The nanobody covers a largely helical surface of bacterial holo-[acyl-carrier-protein] synthase, where alanines and leucines lie among charged side chains, and reaches onto the arginine-rich loops beside it. The structures and binding outcomes described here all come from computation rather than measurement.

Target sequence: MLHCGVDIVEIERVRRCLENPRFLARCFTEGERALLASRRHPAETAAGIWAAKEAFVKALGTGFRGVGFQDISVLRDRRGKPVLSLSPRAQALAGGGAIDVSISHDRTQAVAFVVML

Starting nanobody: EVQLLESGGGLVQPGGSLRLSCAASGFTFDEYGMSWVRQAPGKGPEWVSGINPDGRYKYYADSVKGRFTISRDNSKNTLYLQMNSLRAEDTAVYYCARGSRYNYYPLYDYRGQGTLVTVSS

Numbering runs sequentially along each chain, not by an antibody scheme. At the start, the binder's framework Trp47, CDR2 Tyr59 and CDR3 Leu107 rest on the target helix spanning Glu30 to Ser38. Each mutant is compared with the parent sequence, meaning the best design up to that point.

## Position 35

The CDR1 substitution p.Ser35Lys gives a large predicted loss. The serine only grazes target Ala37, and with lysine there is no reliable model of the complex. A long, charged side chain is probably hard to accommodate against an alanine methyl group. The starting design remains the parent sequence.

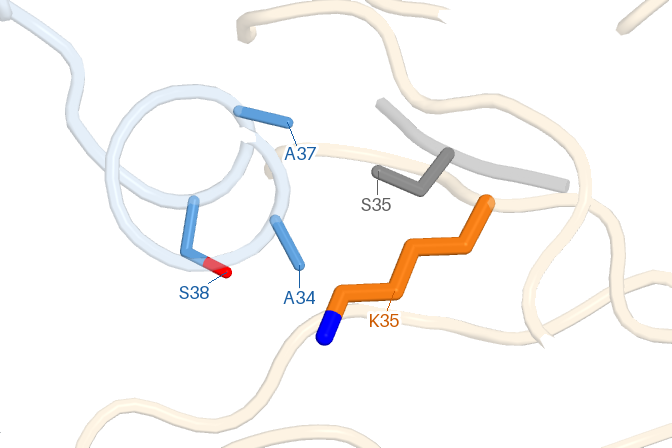
Binder p.Ser35Lys, with the old side chain in gray, the new one in orange, and target Ala34, Ala37 and Ser38 in blue. Only one of the repeated predictions is pictured each time, with dashes for its possible hydrogen bonds; the text goes by what most predictions agree on, which may be fewer bonds.

## Position 102

With p.Tyr102His in CDR3, the ranking is essentially unchanged. Tyrosine brushes target Arg39, while histidine makes no consistent contact, so this ring seems to contribute little to the interface. The parent sequence keeps its tyrosine.

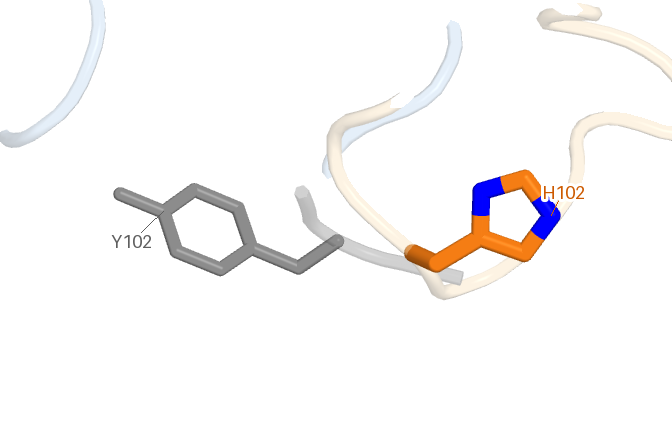
Binder p.Tyr102His, with the old binder superposed on the new pose and no target residue near enough to draw.

## Position 50

The CDR2 mutant p.Gly50Arg ranks far worse and is dropped. Glycine sits at the edge of contact with target Ala37, and the arginine mutant cannot be placed with confidence. Sparse contact need not mean spare room: having no side chain here may be what lets the target helix approach.

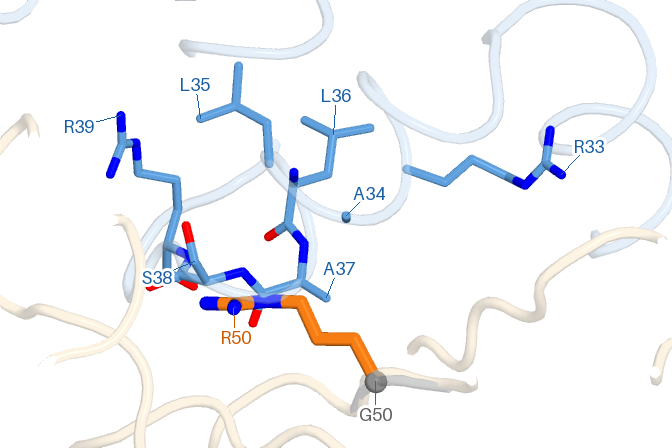
Binder p.Gly50Arg laid onto the parent's pose, beside target residues Arg33 through Arg39.

## Positions 33, 35 and 104

Combining p.Gly33Ile and p.Ser35Trp in CDR1 with p.Tyr104Glu in CDR3 brings a large predicted loss. In the parent sequence, both small CDR1 residues lightly touch target Ala37, and the tyrosine skims target Arg39. The mutant has no dependable pose and is discarded. Crowding around the alanine is plausible, but the three effects cannot be separated.

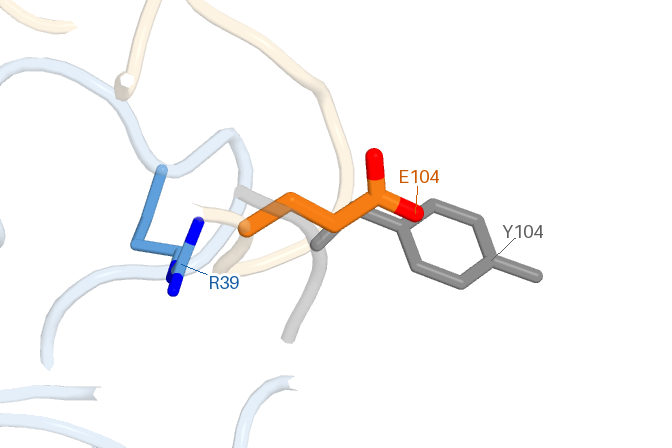
Binder p.Tyr104Glu overlaid on the parent's pose, near target Arg39.

## Position 59

On its own, p.Tyr59Ile in CDR2 ranks far worse. The tyrosine lies against target Leu24, Arg33, Leu36 and Ala37, whereas isoleucine yields no trustworthy complex. Hydrophobicity alone appears insufficient, since a shorter, branched side chain probably cannot span this patch as a flat ring does. Tyrosine stays.

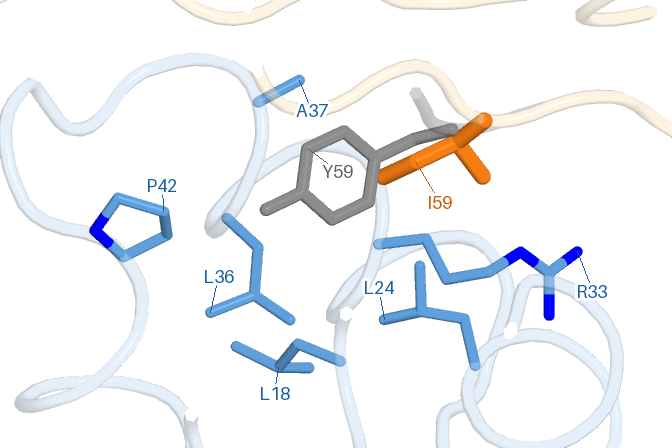
Binder p.Tyr59Ile among target Leu18, Leu24, Arg33, Leu36, Ala37 and Pro42.

## Position 107

The CDR3 substitution p.Leu107His produces a predicted gain and enters the parent sequence. Histidine keeps leucine's packing against target Ala34 and Leu35 but gives up Ser38. Elsewhere in the loop, binder Asn103 now meets target Arg76, and binder Tyr105 forms a main-chain hydrogen bond with target Asp77.

Binder Glu46 also escapes the like charge of target Glu30, although packing is lost between binder Trp47 and that glutamate, and between binder Arg56 and target Glu19. The benefit may come from this wider resettling more than from histidine's own contacts.

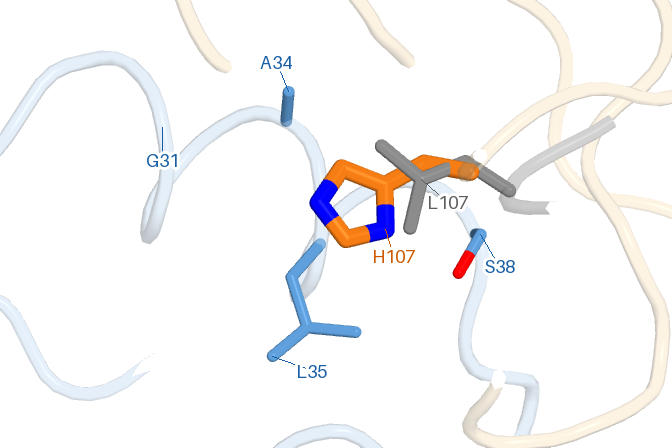
Binder p.Leu107His against target Gly31, Ala34, Leu35 and Ser38.

## Position 50 again

For p.Gly50Glu, the result is a large predicted loss. The glycine's glancing contact with target Ala37 gives way to a complex that cannot be modelled reliably. Since both charges fare badly here, bulk or the burial of any charge is a likelier cause than its sign. Glycine is retained.

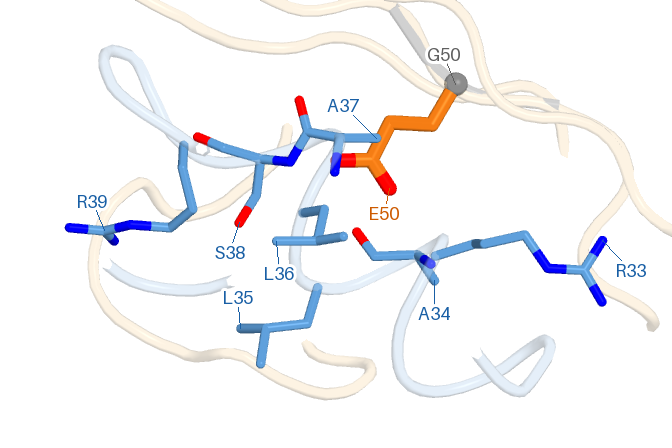
Binder p.Gly50Glu superposed on the parent's pose, alongside target Arg33 through Arg39.

## Positions 99, 101 and 105

Together, the CDR3 substitutions p.Gly99Thr, p.Arg101Phe and p.Tyr105Asp rank far worse, and none is kept. Threonine packs against target Ser38 and phenylalanine against target Arg39, where their predecessors hardly made contact. Aspartate loses the tyrosine's main-chain bond to target Asp77 and only grazes Arg76.

Binder Tyr104 replaces Asn103 against target Arg76, binder Pro106 gains target Ala34, and binder His107 loses target Leu35. New packing evidently does not guarantee a better design, and these mixed changes do not explain the size of the loss.

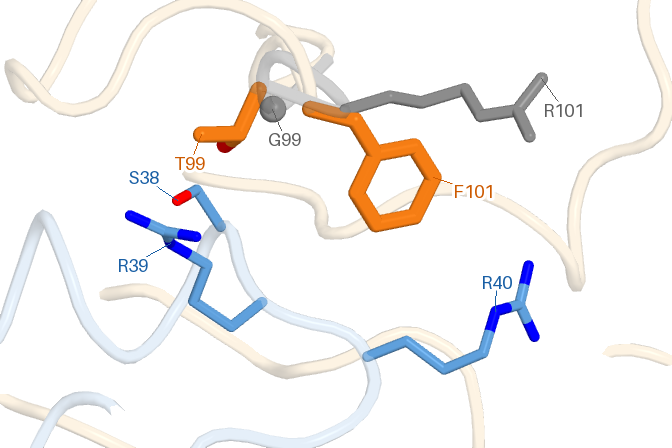
Binder p.Arg101Phe and p.Gly99Thr with target Ser38, Arg39 and Arg40.

## Position 33

In CDR1, p.Gly33Arg causes a large predicted loss. The glycine lies just within reach of target Ala37 and Ser38, and arginine leaves the binder without a convincing placement. It may crowd the end of the helix, and it would add positive charge near target Arg39 and Arg40. The parent sequence stands.

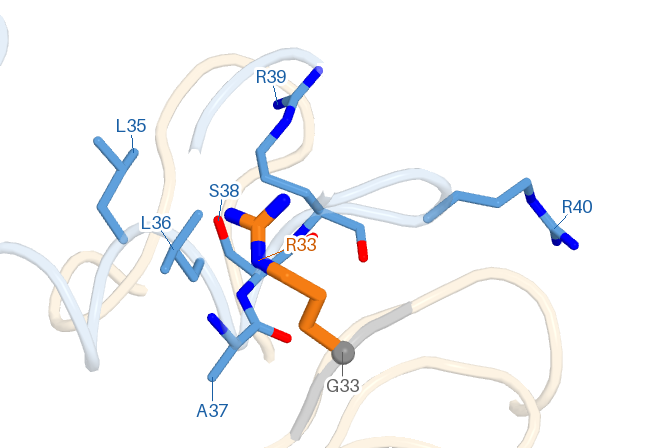
Binder p.Gly33Arg laid onto the parent's pose, next to target Leu35 through Arg40.

## Positions 59, 99 and 105

The mutant carrying p.Tyr59Phe, p.Gly99Leu and p.Tyr105Gly ranks better and becomes the parent sequence. Phenylalanine covers the same target Leu24, Arg33, Leu36 and Ala37 as tyrosine, so those contacts do not need the hydroxyl. Leucine packs against target Ala37 and Ser38, where glycine scarcely reached the serine. Binder Gly105 loses the main-chain bond to target Asp77 and now just brushes it.

Meanwhile, binder Trp47 regains target Glu30, binder Asn52 hydrogen-bonds to the backbone of target Arg40, and binder His107 loses target Leu35. Leucine filling space over the helix is an attractive explanation, but no single substitution can take the credit.

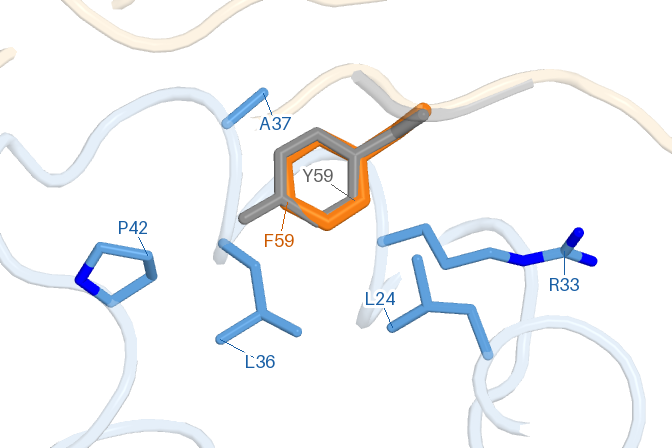
Binder p.Tyr59Phe facing target Leu24, Arg33, Leu36, Ala37 and Pro42.

## Positions 53, 59 and 103

Introducing p.Pro53Gly, p.Phe59Tyr and p.Asn103Asp leads to a large predicted loss, so the set is dropped. In the parent sequence, the CDR2 proline rests on target Arg39 and Arg40, the phenylalanine occupies its leucine-lined patch, and the CDR3 asparagine hydrogen-bonds to target Arg39 and touches Gly80. The mutant's pose is too uncertain to read.

Tyrosine at binder position 59 was accommodated earlier, which points tentatively to the other two substitutions. Replacing proline with glycine, for instance, removes a packing surface and may loosen the loop.

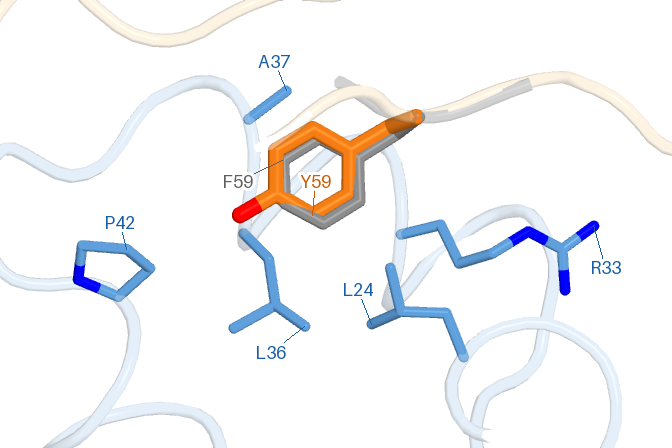
Binder p.Phe59Tyr with target Leu24, Arg33, Leu36, Ala37 and Pro42.

## Position 107 again

The reversion p.His107Leu gives a predicted gain and is carried forward. In this parent sequence histidine has no persistent target contact, whereas leucine packs against target Ala34 and Leu35. Binder Gly105 also gains a main-chain hydrogen bond with target Arg78, while binder Tyr104 loses its packing on that residue.

The preference at position 107 has thus reversed. The intervening substitutions probably alter how CDR3 sits, so that an aliphatic side chain now suits this nonpolar spot better.

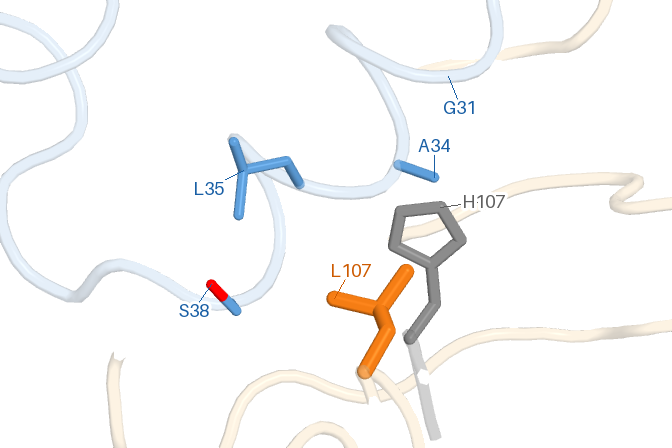
Binder p.His107Leu beside target Gly31, Ala34, Leu35 and Ser38.

## Position 52

With p.Asn52Trp in CDR2, the design ranks far worse. Asparagine hydrogen-bonds to the backbone of target Arg40, and no credible pose emerges with tryptophan. The bulky indole probably cannot fit where the small amide makes its bond. Asparagine remains.

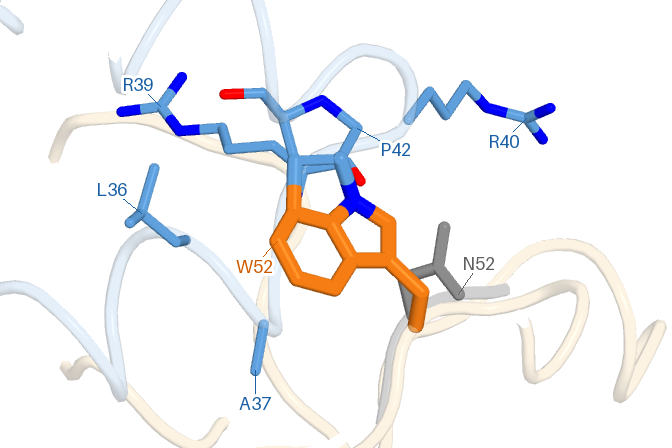
Binder p.Asn52Trp near target Leu36, Ala37, Arg39, Arg40 and Pro42.

## Positions 52, 54 and 105

The combination of p.Asn52Gln, p.Asp54Gln and p.Gly105Val shows a large predicted loss and is not kept. Binder Gln52 preserves the bond to the backbone of target Arg40 and adds packing on target Ala37. Binder Gln54 leans on that same arginine, which aspartate only skimmed. Valine packs against target Arg78 but lacks glycine's main-chain bond to it.

Losing that bond, or a negative charge near target Arg40, could outweigh the added packing, though neither is tested alone.

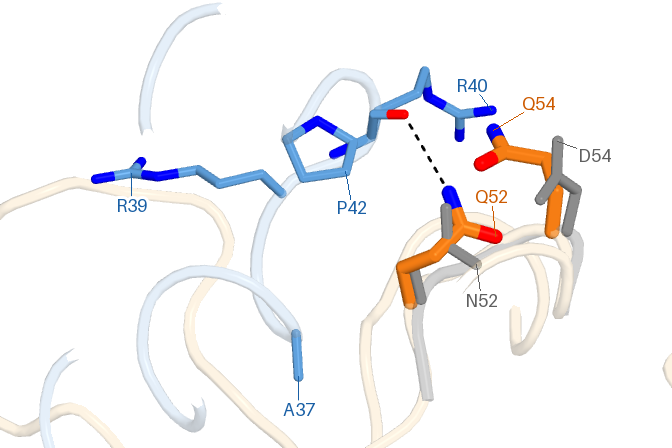
Binder p.Asn52Gln and p.Asp54Gln with target Ala37, Arg39, Arg40 and Pro42.

## Position 100

The CDR3 mutant p.Ser100Asn ranks about level with the parent sequence, which is retained. Either side chain makes only marginal contact with target Ser38. Binder Asn103 gains a main-chain bond with target Gly80 while binder Leu107 loses target Ala34, changes that may offset each other.

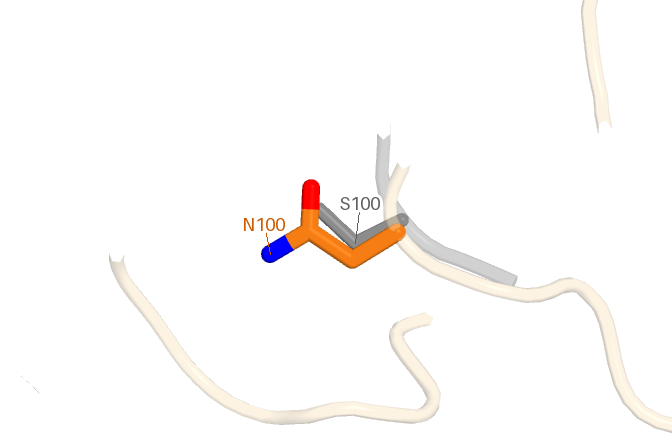
Binder p.Ser100Asn, with no target residue close enough to be shown.

## Positions 33, 57 and 103

Taken together, p.Gly33Trp, p.Tyr57Val and p.Asn103Ser rank far worse, leaving the parent sequence in place. Beforehand, the glycine grazes target Ala37 and Ser38, the CDR2 tyrosine covers target Leu18, Glu19 and Pro42, and the asparagine hydrogen-bonds to target Arg39. Afterwards there is no reliable pose. Any of the three could contribute, although the result fits the other losses seen when binder Gly33 is enlarged.

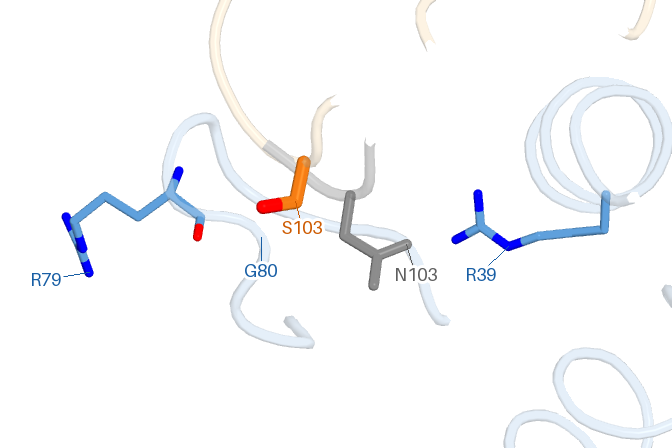
Binder p.Asn103Ser overlaid on the parent's pose, with target Arg39, Arg79 and Gly80.

## Position 57

The substitution p.Tyr57Phe makes no appreciable difference to the ranking and is not adopted. Phenylalanine keeps the packing on target Leu18 and Pro42 but loses Glu19. The ring therefore seems to matter more than the hydroxyl.

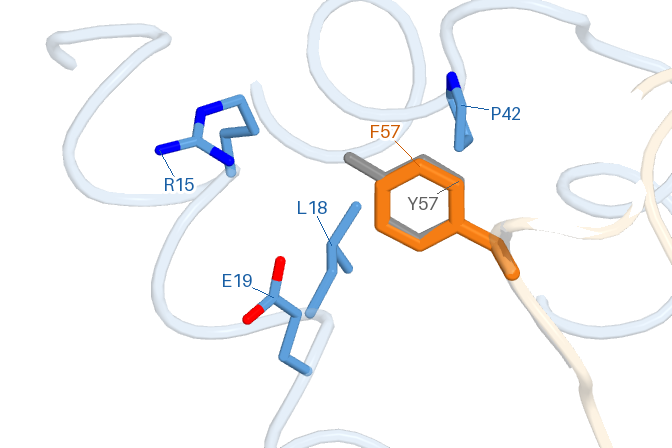
Binder p.Tyr57Phe among target Arg15, Leu18, Glu19 and Pro42.

## What this target wants

The best design overall is the one obtained with p.His107Leu. It differs from the start by p.Tyr59Phe, p.Gly99Leu and p.Tyr105Gly, ranks far better than the start, and has a confidently predicted interface.

Final nanobody: EVQLLESGGGLVQPGGSLRLSCAASGFTFDEYGMSWVRQAPGKGPEWVSGINPDGRYKFYADSVKGRFTISRDNSKNTLYLQMNSLRAEDTAVYYCARLSRYNYGPLYDYRGQGTLVTVSS

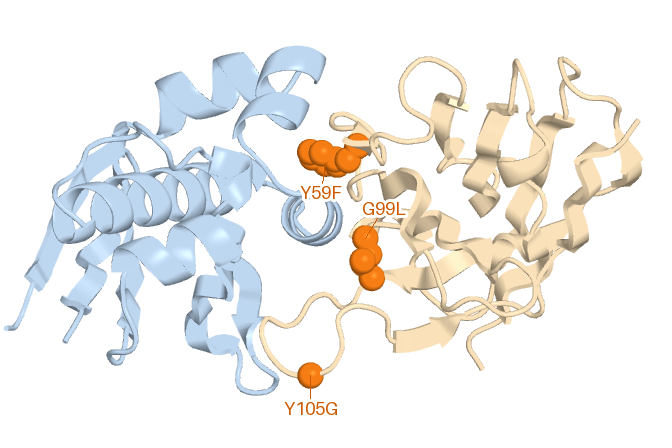
The whole final complex, with the target in pale blue, the binder in pale orange and side chains that differ from the start as orange spheres.

The predictions favor aromatic and aliphatic cover over the target's helices. Binder Trp47 lies on target Glu30, Arg33 and Ala34, an aromatic ring at binder position 59 spans the patch around target Leu24 and Leu36, and either tyrosine or phenylalanine at 57 covers target Leu18 and Pro42. Binder leucines at 99 and 107 extend the cover, although the first is tested only in combination and the second depends on its context.

Around this core, the favored design makes polar contacts. Binder Tyr60 hydrogen-bonds to target Arg33, and binder Asp62 forms a salt bridge with it. Binder Asp30, Asn52, Pro53 and Asn103 engage target Arg39 and Arg40, with a compact amide apparently suiting position 52. On the neighboring loop, binder Tyr104 rests on target Arg79, and binder Gly105 pairs backbones with target Arg78.

Binder positions 100 and 102 tolerate the modest substitutions tried. The predictions disfavor trading the ring at 59 for isoleucine, putting tryptophan at 52, and placing large or charged side chains at 33, 35 and 50, where small residues appear to leave room for the helix around target Ala37.